User: I have two sequences to talk through. The first is the target, an antibiotic biosynthesis monooxygenase from Crocinitomicaceae: MSITRIVKMSFKPEHAAAFEAYFLTIKSKVAGQPGCRGVKLLKEKGETGVFFTYSQWDSEVDLNNYRHTETFGQIWPTVKNWFADKAGAWTVEEM
The second is the starting design, a 65-residue minibinder: MEYTDEEVLKIMEEIAKEEGSTVSKVRKLRAKDDNGKEGIAFLFYVGDDLYLIMFDDNNQRILKA
How does the starting design sit?

Reply: It lays a four-stranded sheet against the target. In binder strand 1, the backbones of K28, R30 and K32 hydrogen-bond with the backbones of the target's M95, E93 and T91. In binder strand 4, I62 and K64 do the same with the target's K45 and K43. Between these edges, the binder's L52 and M54 pack on the target's F52, and M54 also reaches W90. Charge pairs surround that greasy middle: the binder's R27 with the target's E94, D56 with K8, and R61 with E44. No measured affinities support any of this; the structures and the rankings alike are computed. Every mutation below is in the binder.

User: Start with L52N, in strand 3. How does it fare?

Reply: This design comes out far behind in the prediction, so the starting design remains the incumbent. L52 packs on the target's F52, while N52 gets no placement the model trusts. A likely reason is polarity: asparagine offers an aromatic ring less greasy contact than leucine does.

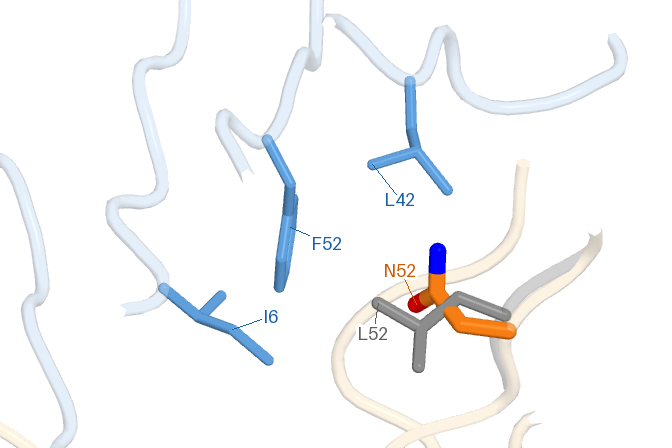
L52N in close-up, with the old side chain gray, the new one orange, and the target's I6, L42 and F52 blue. Dashes in these pictures mark polar contacts in a single prediction; the description keeps to bonds found in a majority of the models.

User: And Q60M, in strand 4?

Reply: It comes out ahead in the prediction, and M60 is carried forward in a new incumbent. The contacts don't say why: neither Q60 nor M60 holds a steady contact with the target.

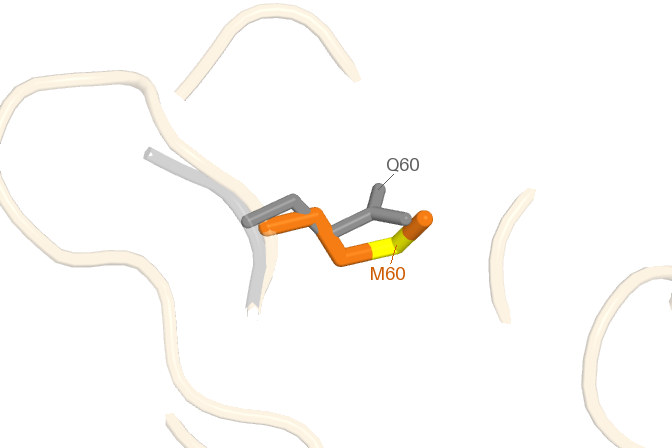
Q60M in close-up, with no target residue near enough to be drawn.

User: Now two mutations together: K32F in strand 1 and L63E in strand 4.

Reply: The pair falls far behind in the prediction, and the incumbent stays. K32 meets the target's T91 through its backbone. L63 packs across the target's L42, K43, E44, F51 and F52. Neither replacement has a trustworthy pose. Putting a negative charge among those side chains, E44 included, may hurt, but the pairing leaves the blame unassigned.

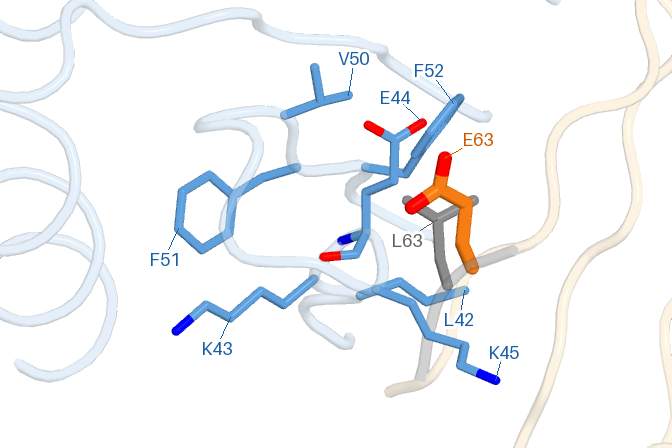
L63E in close-up, with the target's L42, K43, E44, K45, V50, F51 and F52.

User: What about E18R, in the helix, with A65V, in the loop at the C-terminus?

Reply: That design is far behind in the prediction and is dropped. E18 only grazes the target's K45, and R18 has no lasting contact. A65 packs on the target's L42, whereas V65 packs on Y54 and its backbone hydrogen-bonds to K40. Across the sheet, K28 loses its backbone bond with the target's M95, and I40 loses its packing there. The larger valine may shift the binder's seat, though E18R could contribute too.

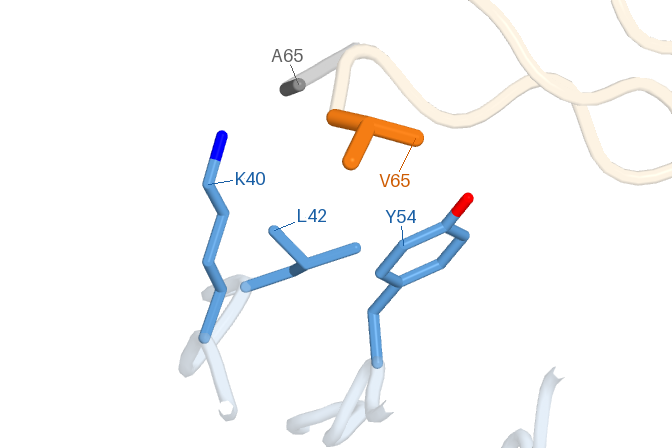
A65V in close-up, the old binder laid onto the new pose, with the target's K40, L42 and Y54.

User: Next, R27K in strand 1 with L43D in strand 2.

Reply: This one draws level with the incumbent in the prediction, so nothing changes hands. K27 still packs on the target's E94 but no longer forms R27's salt bridge. L43 packs on the target's Y54; D43 hydrogen-bonds to it instead. Tyrosine has both a ring and a hydroxyl, which may be why it accepts either partner.

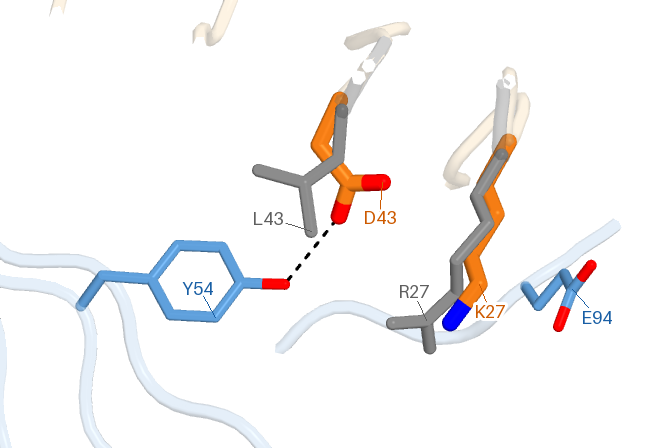
R27K and L43D in close-up, with the target's Y54 and E94.

User: D33F in strand 1, together with Y51E in strand 3?

Reply: Far behind in the prediction; the incumbent holds. F33 packs on the target's W90, just as D33 does. Y51 lightly touches the target's L42 and K45, and E51 has no steady contact. The binder's R61 also loses its packing on V50. These small changes don't account for so large a drop.

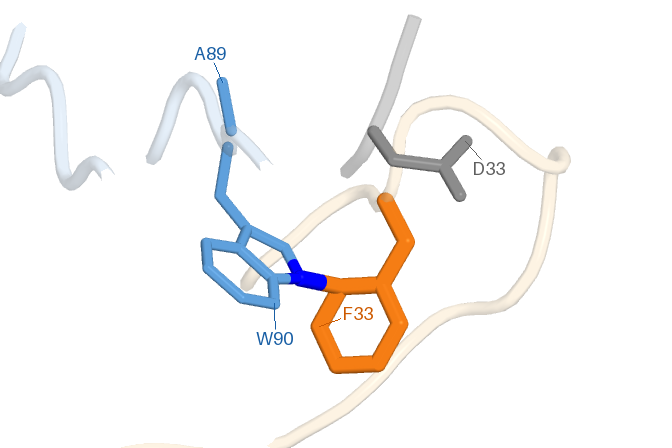
D33F in close-up, with the target's A89 and W90.

User: Then L50M in strand 3 with R61E in strand 4.

Reply: The design comes out behind in the prediction and is not kept. M50 gains ground, packing on the target's L42 and Y54 as well as K40. At 61 the charge flips: R61 pairs with the target's E44, while E61 pairs with K8 and sits near E44, like beside like. The binder's D56 loses its own salt bridge with K8. Competition between two acids for one lysine may be the cost, though L50M is not tested separately.

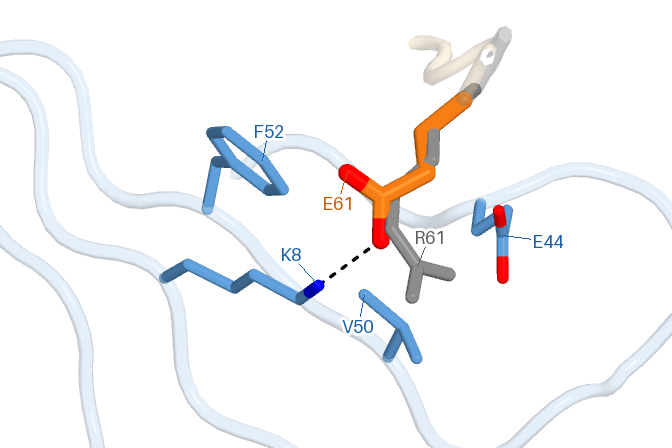
R61E in close-up, with the target's K8, E44, V50 and F52.

User: Try L50R by itself.

Reply: On its own it lands far behind in the prediction, and the incumbent stays. Both L50 and R50 pack on the target's K40. The plausible problem is charge, since arginine brings a second positive group up to that lysine.

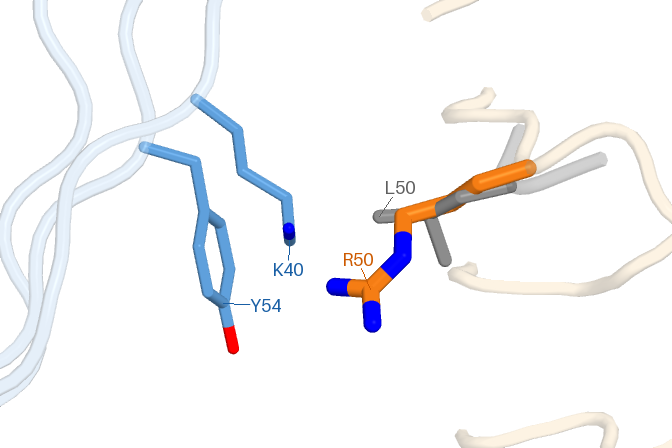
L50R in close-up, with the target's K40 and Y54.

User: L43V in strand 2, plus R61T in strand 4?

Reply: Behind in the prediction, so the incumbent is unchanged. V43 is shorter than L43 and hardly reaches the target's Y54. T61 keeps some packing on the target's E44 but loses R61's salt bridge and its contacts with V50 and F52. Both side chains are smaller, which may leave the surface less well covered; their shares can't be separated.

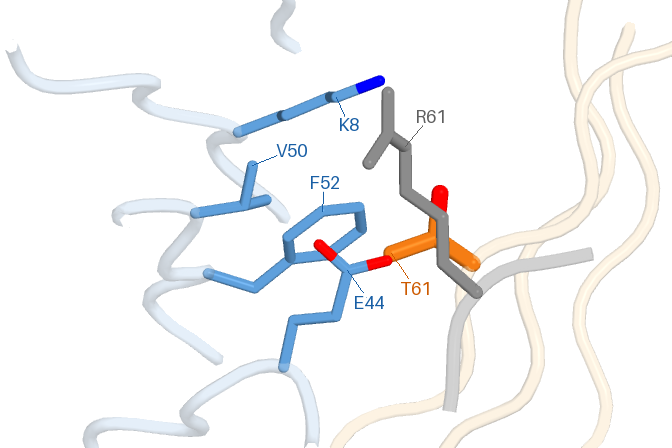
R61T in close-up, with the target's K8, E44, V50 and F52.

User: R27K again, this time with D56E in strand 3.

Reply: This design comes out ahead in the prediction, and both K27 and E56 are carried forward. E56 keeps D56's salt bridge with the target's K8 and adds steady packing on W90, perhaps because glutamate is longer. K27 packs on E94 without the salt bridge. The gain belongs to the pair, as neither mutation is tried alone.

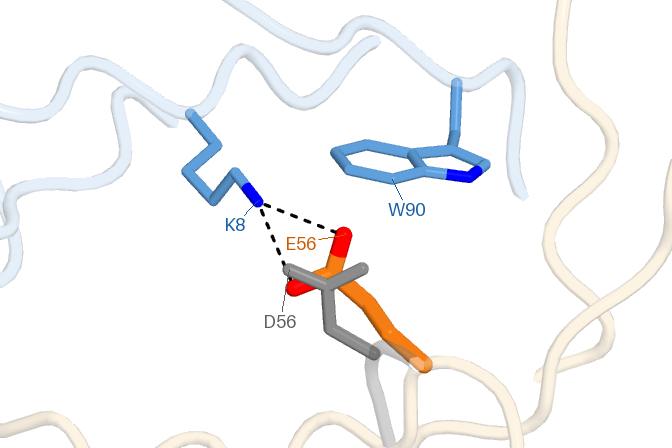
D56E in close-up, with the target's K8 and W90.

User: Against that new incumbent, what does K32E do?

Reply: It ties with the incumbent in the prediction and is not adopted. K32 and E32 both bond to the target's T91 backbone to backbone. That contact doesn't depend on the side chain, which probably explains the indifference.

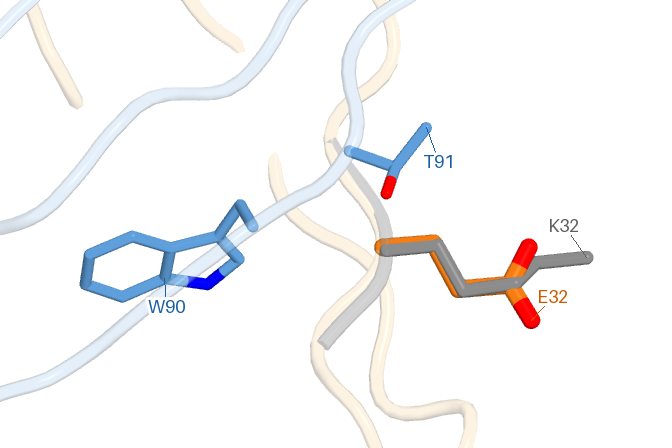
K32E in close-up, with the target's W90 and T91.

User: And E56R, reversing the charge in strand 3?

Reply: It comes out behind in the prediction, so E56 stays. R56 still packs on the target's W90, but the salt bridge with K8 gives way to two positive charges close together. That repulsion is the likely cost.

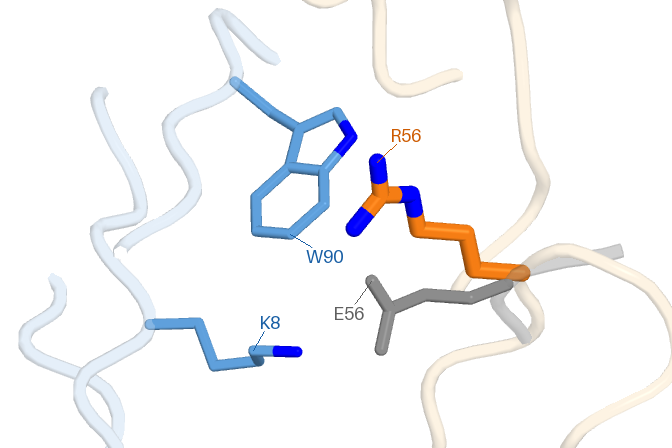
E56R in close-up, with the target's K8 and W90.

User: E56K, then, with K64R in strand 4?

Reply: Far behind in the prediction, and the incumbent stands. K56 keeps the packing on the target's W90 and loses the salt bridge with K8, again removing an acid that suits a lysine. R64 retains K64's backbone bond with the target's K43. The binder's A65 also loses its packing on L42, and the pair can't be untangled.

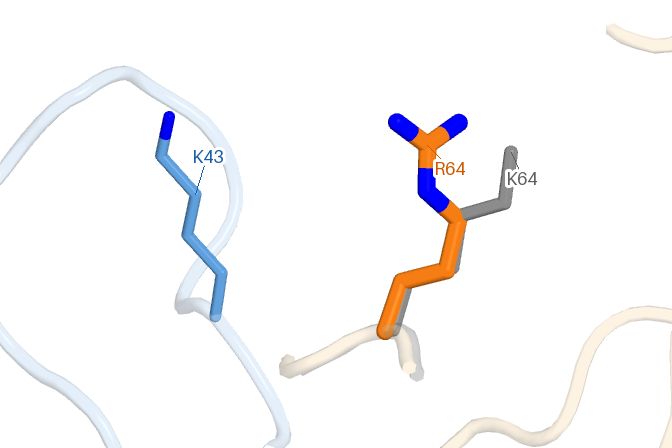
K64R in close-up, with the target's K43.

User: M54F in strand 3 with R61Y in strand 4?

Reply: No real difference from the incumbent in the prediction, so it isn't taken up. F54 packs on the same target residues as M54: I6, F52 and W90. Y61 gives up R61's salt bridge with the target's E44, but hydrogen-bonds to K8 and still packs on V50 and F52. One set of contacts may roughly offset the other.

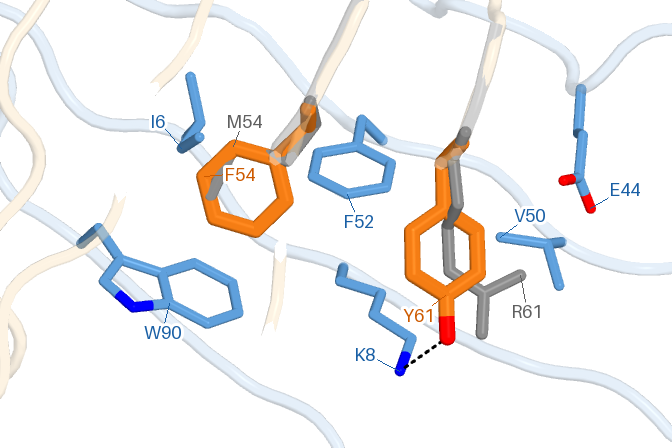
M54F and R61Y in close-up, with the target's I6, K8, E44, V50, F52 and W90.

User: M54F with K32E instead?

Reply: Level in the prediction once more, and the incumbent remains. F54 again covers the target's I6, F52 and W90, and E32 keeps the backbone bond with T91. The binder's E56 loses its packing on K8. One large greasy side chain seems to serve here about as well as the other.

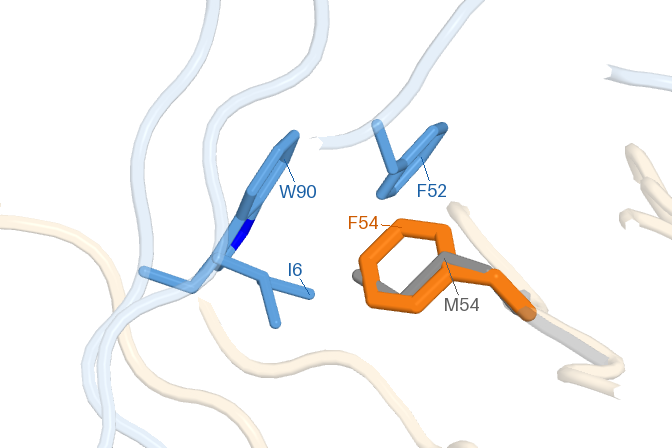
M54F in close-up, with the target's I6, F52 and W90.

User: K32E with R61Y?

Reply: Also on a par with the incumbent in the prediction, and not carried forward. Y61 makes the same exchange as before, trading the target's E44 for a hydrogen bond to K8. E56 and A65 of the binder lose packing on K8 and L42. Tyrosine's ring and hydroxyl may make up for the missing charge.

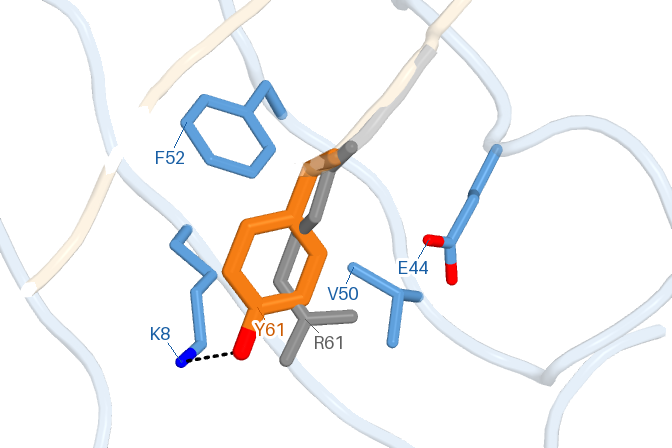
R61Y in close-up, with the target's K8, E44, V50 and F52.

User: And K32L?

Reply: It matches the incumbent in the prediction, which therefore stays. L32 keeps the backbone bond with the target's T91, so a greasy side chain seems to matter as little here as an acidic one.

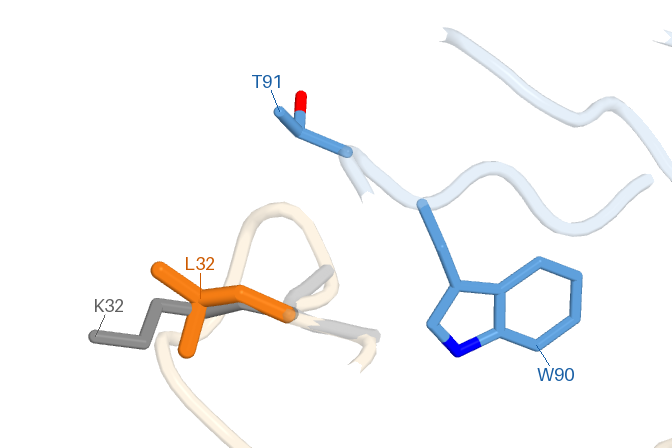
K32L in close-up, with the target's W90 and T91.

User: Which design is the overall best?

Reply: The incumbent carrying R27K, D56E and Q60M, which comes out far ahead of the starting design in the prediction. Whether it really binds is unknown.
Final design: MEYTDEEVLKIMEEIAKEEGSTVSKVKKLRAKDDNGKEGIAFLFYVGDDLYLIMFEDNNMRILKA

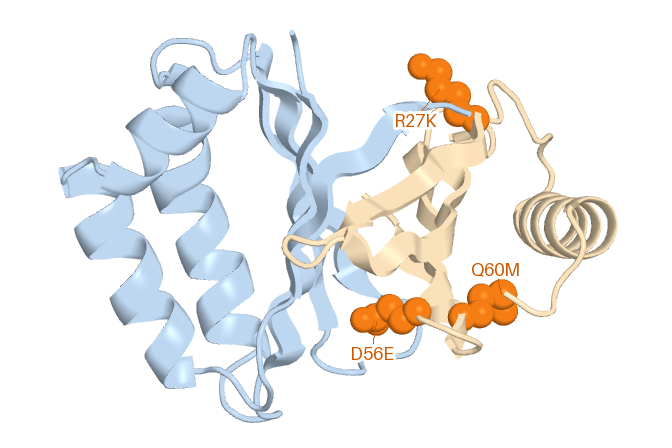
The whole final complex, target pale blue and binder pale orange, with the side chains that differ from the start as orange spheres.

User: So what does this target want from a binder?

Reply: The predictions favor two edge strands that pair by backbone: binder 28, 30 and 32 with the target's M95, E93 and T91, and binder 62 and 64 with K45 and K43. At 32 the side chain is fairly free, since E and L both cost nothing.

Between those edges, they favor greasy side chains. Keep leucine at 52, against the target's F52, and avoid asparagine there. At 54, M and F look interchangeable over I6, F52 and W90. At 50, avoid arginine beside K40.

Place an acid at 56 to face the target's K8. Glutamate appears in the best design, though it arrives with R27K, and both basic replacements fall behind. At 61, arginine facing E44 or tyrosine facing K8 will do; glutamate and threonine appear only in weaker pairs, so the case against them is less certain.

Leave L63, D33 and A65 alone unless each is tested singly, because their replacements fail only in company. M60 is worth keeping, although its benefit has no visible contact behind it.